The target was a GNAT family N-acetyltransferase.

Target sequence: METRPVDQARWADLVELFGPNGGTRGCWCMARRLPAAQVAVNGSAENRAALEGFVRAGVPVGVIGYVEECPAAWCAVAPRPEYSAIVRSRTLPIDEPEDESIWAINCLFVKRGYRGQGLTLPMVEAAVEYARSSGARIVEAYPVKAMPGDPGRGVLSTFLAAGFTRYGEDRTSAKRNVVVRRAL

Starting binder sequence: SPYVRRMLDLHYNGEEEQLGYFMLELKREGRDDALRGFRDELAKRPSPHRDEHIPITEKVLRMN

All structures and binding changes described here came from computational prediction, and none was measured.

## Variant 1: E17Q, P48S, E52K

The starting binder served as the reference, the design to beat. Its E17 formed a salt bridge with target R25, P48 lay against target R90, and E52 touched target P35 while pairing with R88. Predicted affinity was far lower for the variant, which could not be placed reliably on the target. Removing acids that faced arginines, and making one a lysine, probably spoiled the charge match.

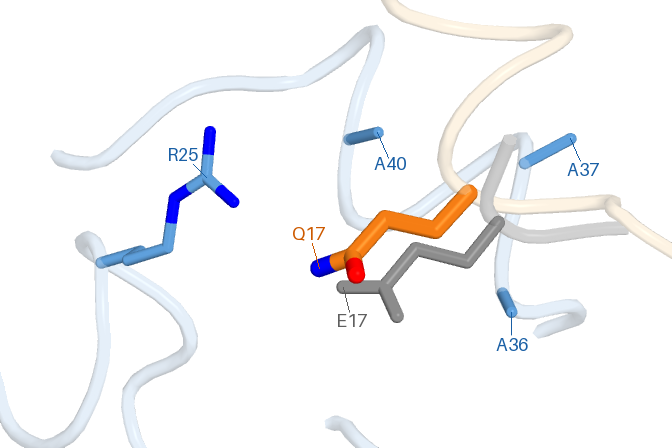
E17Q beside target R25, A36, A37 and A40, with the old side chain gray, the new one orange and target residues blue. Dashes in these pictures mark polar contacts in a single prediction; a bond that most other predictions lack is treated as absent in the text.

## Variant 2: E17T, E52M, V60A

Binder E17 and E52 had paired with target R25 and R88, and V60, in helix 4, had rested on target V41. These edits were predicted to weaken binding greatly, and no dependable complex emerged. Threonine and methionine cannot balance an arginine's charge, and alanine offers less nonpolar surface than valine, so any of the three could have contributed.

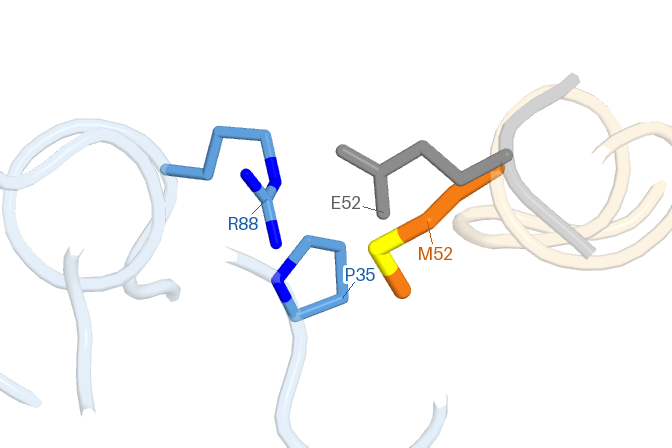
E52M with target P35 and R88.

## Variant 3: Y21K, R50T, T57V

Y21, in the binder's helix 2, had leaned on target A40, while R50 and T57 had no consistent target partner. The variant was a poorer predicted binder. K21 gave up the A40 contact and sat near target R25, a like charge. Binder E16 gained contacts with target A36 and A37, but both E16 and H49 let go of target R88, which may have been the greater cost.

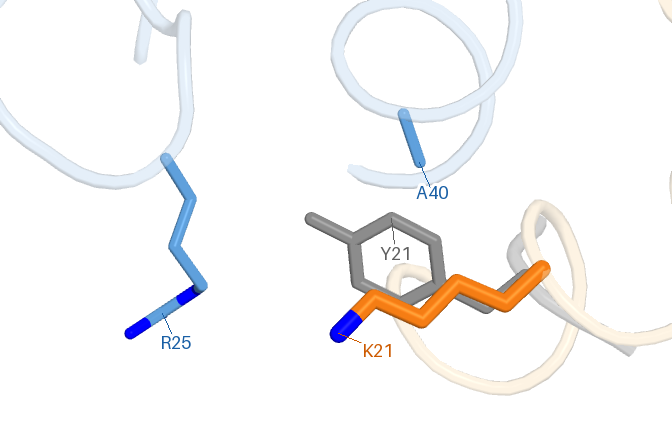
Y21K with target R25 and A40.

## Variant 4: E16D, G20T

Binder E16 had touched target A36, made a backbone hydrogen bond with A37 and formed a salt bridge with R88. G20 had only grazed target A37, A40 and V41. Predicted binding was sharply reduced, and the binding position became uncertain. Aspartate may have been too short to reach R88, and a branched threonine may have crowded the space that glycine left open.

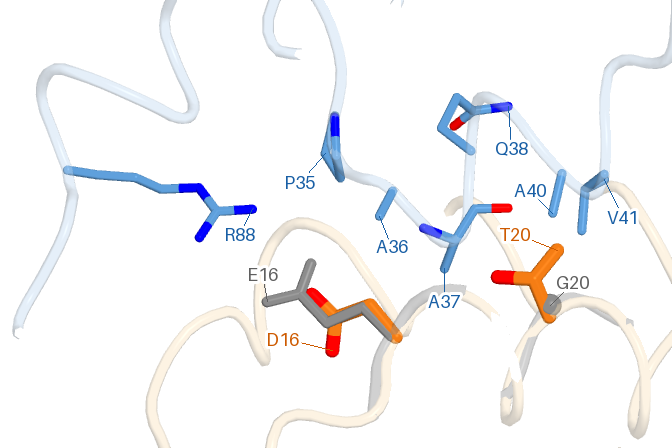
E16D and G20T laid onto the reference pose, with target residues including A36, A37, A40, V41 and R88.

## Variant 5: E16M, K59I

Binder E16 had paired with target R88, and K59 had lain along target V41 while forming a salt bridge with E46. The variant was expected to be a much weaker binder, with no trustworthy bound structure. Both replacements were hydrophobic, so the likely cost was the loss of charge pairing at separate parts of the interface.

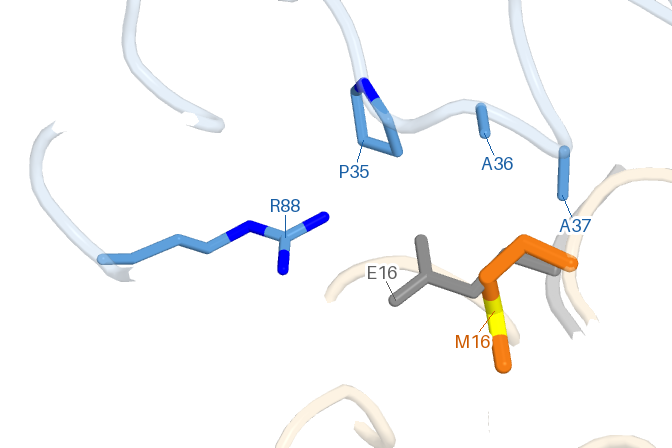
E16M laid onto the reference pose, with target P35, A36, A37 and R88.

## Variant 6: L24F, I56L, K59E

Binder L24, I56 and K59 had all touched target V41. I56 had also covered target A37 and Q38, and K59 had paired with E46. Predicted affinity fell steeply, and the model found no convincing arrangement. E59 would have set an acid against an acid, while the other edits reshaped the nonpolar surface around V41.

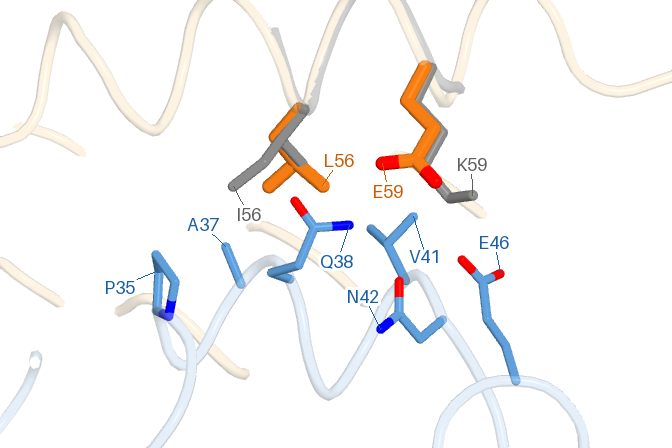
I56L and K59E laid onto the reference pose, with target residues including A37, Q38, V41 and E46.

## Variant 7: Y21I, H53F

Binder Y21 had rested on target A40, and H53 had just brushed target A37. This pair gave a far poorer predicted binder whose placement was unresolved. Neither old residue had made a salt bridge or hydrogen bond with the target, and their light contacts did not explain so large a loss.

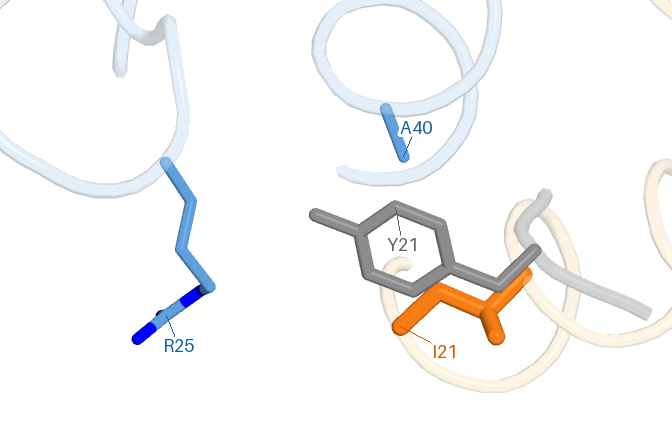
Y21I with target R25 and A40.

## Variant 8: I56L, K59V

Binder I56 had fitted against target A37, Q38 and V41, and K59 had reached across V41 to E46. Predicted binding was greatly reduced, leaving no reliable geometry to inspect. Valine could not pair with E46, and leucine branches differently from isoleucine. As in variant 6, the two positions changed together, so their effects could not be separated.

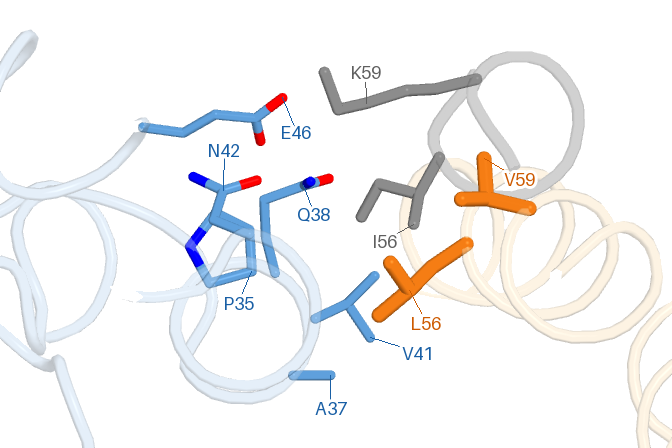
I56L and K59V with target residues including A37, Q38, V41 and E46.

## Variant 9: L24V, K44A, H49Y

Binder L24 had touched target V41, and K44 had no lasting target contact. H49, in a loop, had lain against target R88 and hydrogen-bonded to it. Predicted affinity was higher, and all three edits were carried into a new reference.

V24 still met V41, and Y49 kept both kinds of contact with R88. Tyrosine's larger ring may have given the arginine a better surface, though no edit was isolated. The gain came despite losing the backbone bond from binder E16 to target A37 and the salt bridge from binder E17 to target R25.

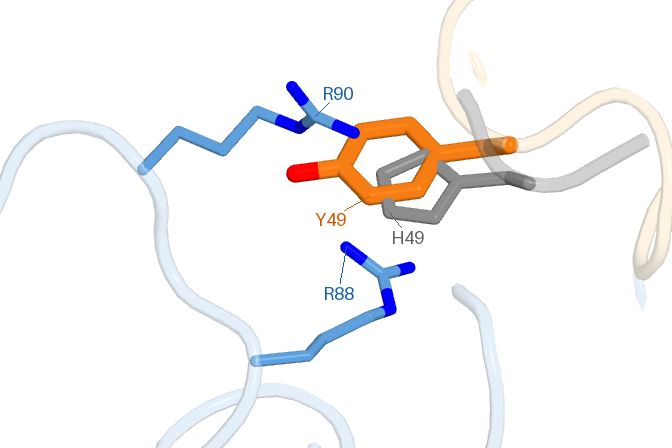
H49Y with target R88 and R90.

## Variant 10: Y12R, V24L, Y49R

In the new reference, Y12 had no regular target partner, V24 touched target V41, and Y49 held target R88 by packing and a hydrogen bond. The edits were predicted to weaken binding severely, and the complex could not be modelled with confidence. Y49R was the most plausible cause, since it put a positive charge beside target R88 and R90.

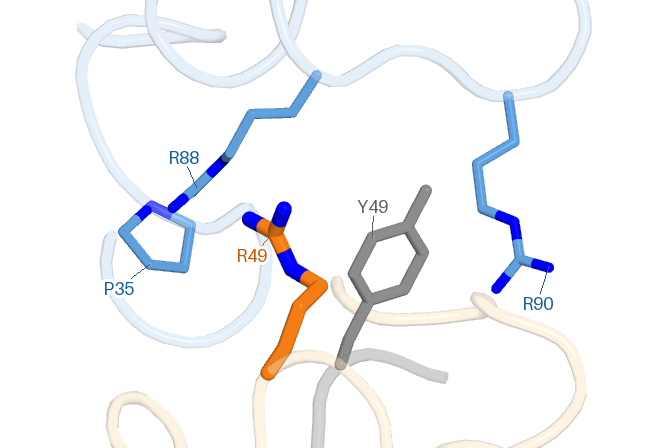
Y49R with target P35, R88 and R90.

## Variant 11: E16D, I56V, M63K

Binder E16 had contacted target A36 and R88, I56 had spanned target P35, A37, Q38 and V41, and M63 had touched V41. Predicted affinity was much lower. D16 kept A36 but lost the R88 salt bridge, V56 no longer reached P35, and binder Y49 also came away from R88. K63 added a hydrogen bond to the backbone of V41. The shortened side chains probably cost more than that bond supplied.

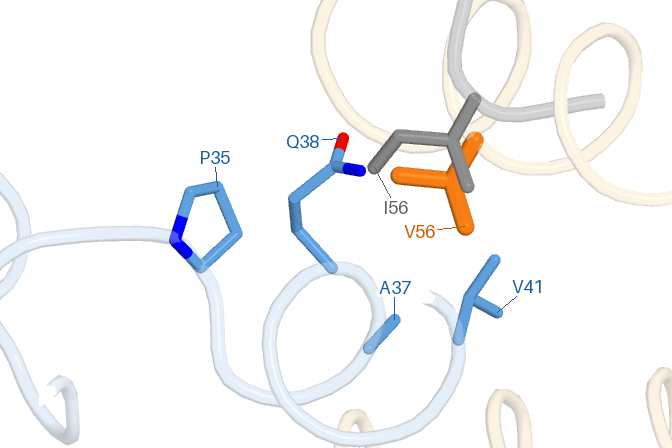
I56V with target P35, A37, Q38 and V41.

## Variant 12: Y21R, M63K

Binder Y21 had lain against target R25 and A40, and M63, near the chain's end, against target V41. The variant was expected to be a stronger binder and became the reference, with both edits kept.

K63 again hydrogen-bonded to the V41 backbone while staying against that residue, and binder E17 regained its salt bridge with R25. R21 sat close to R25, a like charge, as K21 had in variant 3. The benefit therefore seemed more likely to come from K63 or the restored salt bridge than from a direct R21 contact.

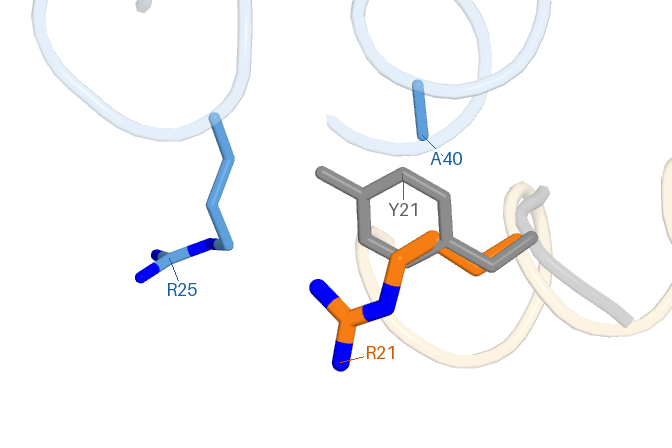
Y21R with target R25 and A40.

## Variant 13: E17R, E52D

Binder E17 had paired with target R25, and E52 had contacted target P35 and R88. Predicted binding was reduced. R17 replaced an attraction to R25 with a likely repulsion. D52 preserved both the P35 contact and the R88 salt bridge, but binder E16 and Y49 lost their hold on R88. Either the charge reversal or the shorter acid could have unsettled that group.

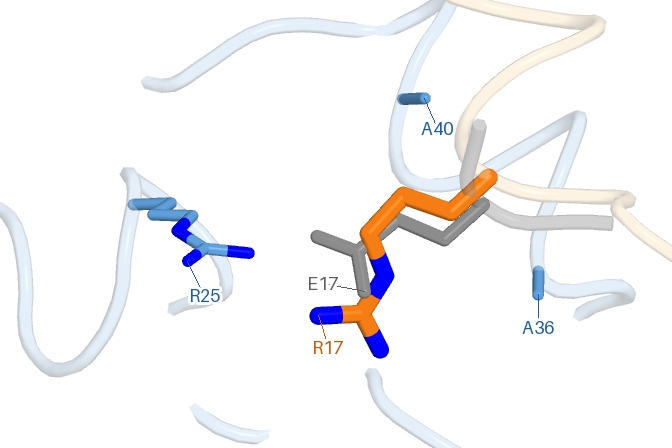
E17R with target R25, A36 and A40.

## Variant 14: E17D, G20S, I56A

Binder E17 had reached target R25, G20 had skimmed target A37, A40 and V41, and I56 had covered A37, Q38 and V41. The result was a much poorer predicted binder with no well-defined docking position. Alanine probably left a gap over the target's helix, while the shorter acid and the added side chain at position 20 may have worsened the fit.

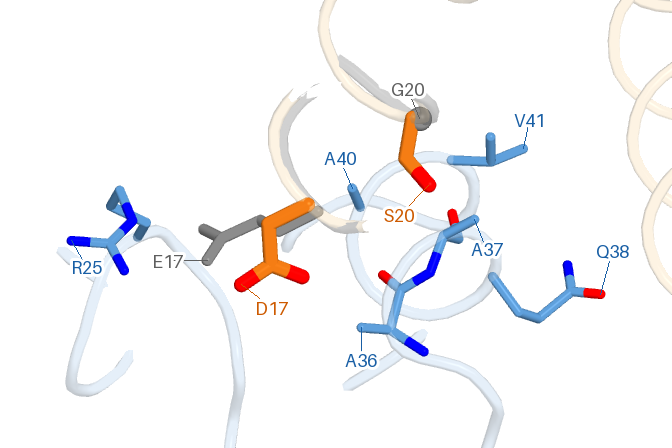
E17D and G20S laid onto the reference pose, with target residues including R25, A37, A40 and V41.

## Variant 15: P48A, Y49Q, E52Q

Binder P48 had touched target R90, Y49 had engaged target R88 and R90, and E52 had contacted P35 and paired with R88. Predicted affinity dropped by a wide margin. A48 and Q49 made no persistent target contact, Q52 kept only P35, and binder E16 lost its R88 salt bridge too. Without the rings and the acid, the binder apparently had little to hold these arginines.

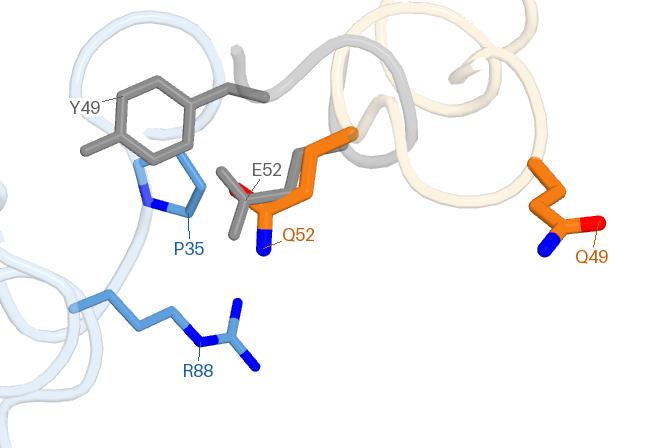
Y49Q and E52Q with target P35 and R88, the reference binder laid onto the variant's pose.

## Variant 16: N13Q, V24L, Y49R

Binder N13 had no stable target contact, V24 had met target V41, and Y49 had lain against target R88 and R90, hydrogen-bonding to R88. The variant was expected to bind far more weakly. L24 still touched V41, but R49 only grazed R88, and binder E16 lost its salt bridge there. This supported the suspicion about Y49R in variant 10, although V24L accompanied it both times.

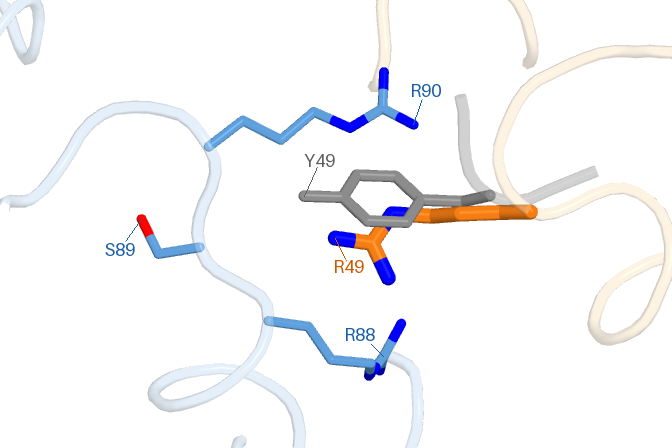
Y49R with target R88, S89 and R90.

## Variant 17: E15S, K59H

Binder E15 had made only a glancing contact with target R176. K59 had touched target V41, hydrogen-bonded to N42 and formed a salt bridge with E46. Predicted binding was strongly reduced. S15 had no steady partner, and H59 kept V41 but lost N42 and made only a hydrogen bond to E46. Binder K63 picked up a salt bridge with E46, while Y49 slipped off target R90. Histidine, shorter and mostly neutral, probably substituted poorly for lysine, though the lost acid may also have mattered.

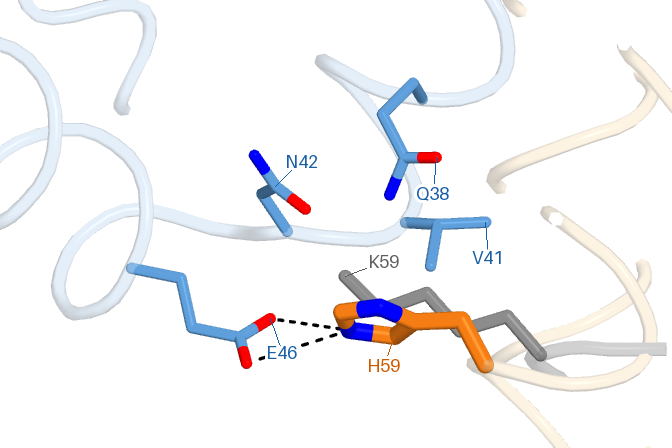
K59H with target Q38, V41, N42 and E46.

## The final design and the target's preferences

Variant 12 was the best design, carrying Y21R, L24V, K44A, H49Y and M63K. Its predicted affinity was far higher than the starting binder's, and its interface was modelled with confidence.

Final binder sequence: SPYVRRMLDLHYNGEEEQLGRFMVELKREGRDDALRGFRDELAARPSPYRDEHIPITEKVLRKN

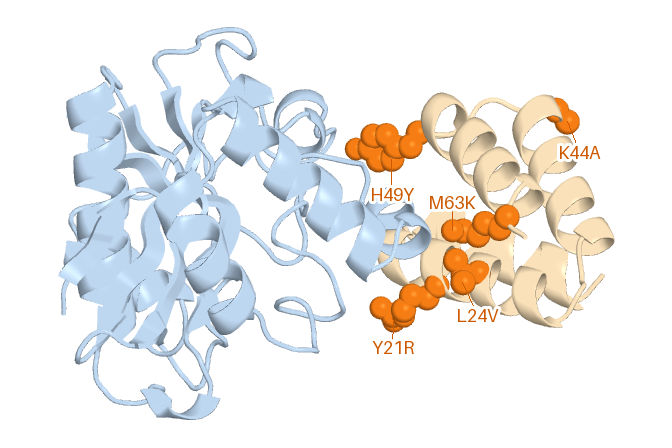
The final complex, with the target pale blue, the binder pale orange and side chains that differ from the start as orange spheres.

Every variant combined edits, so preferences at single positions remained inferences. Around target R88 and R90, the predictions favored glutamates at binder positions 16 and 52, proline at 48, and a ring able to pack and hydrogen-bond at 49, where the best design had tyrosine. Near target R25 they favored glutamate at 17, while arginine at 21 was tolerated.

Along the target helix bearing A37, Q38 and V41, the predictions favored close nonpolar packing from binder V24, I56 and V60, with glycine retained at 20. Lysine suited position 59, where it could lie along target V41 and reach N42 and E46, and position 63, where it could bond to the V41 backbone.

The predictions argued against positive charge at binder positions 17, 49 and 52, shortening or neutralizing the interface glutamates, adding bulk at 20, and replacing I56 or K59. They also disfavored changes that loosened the binder's hold on target R88.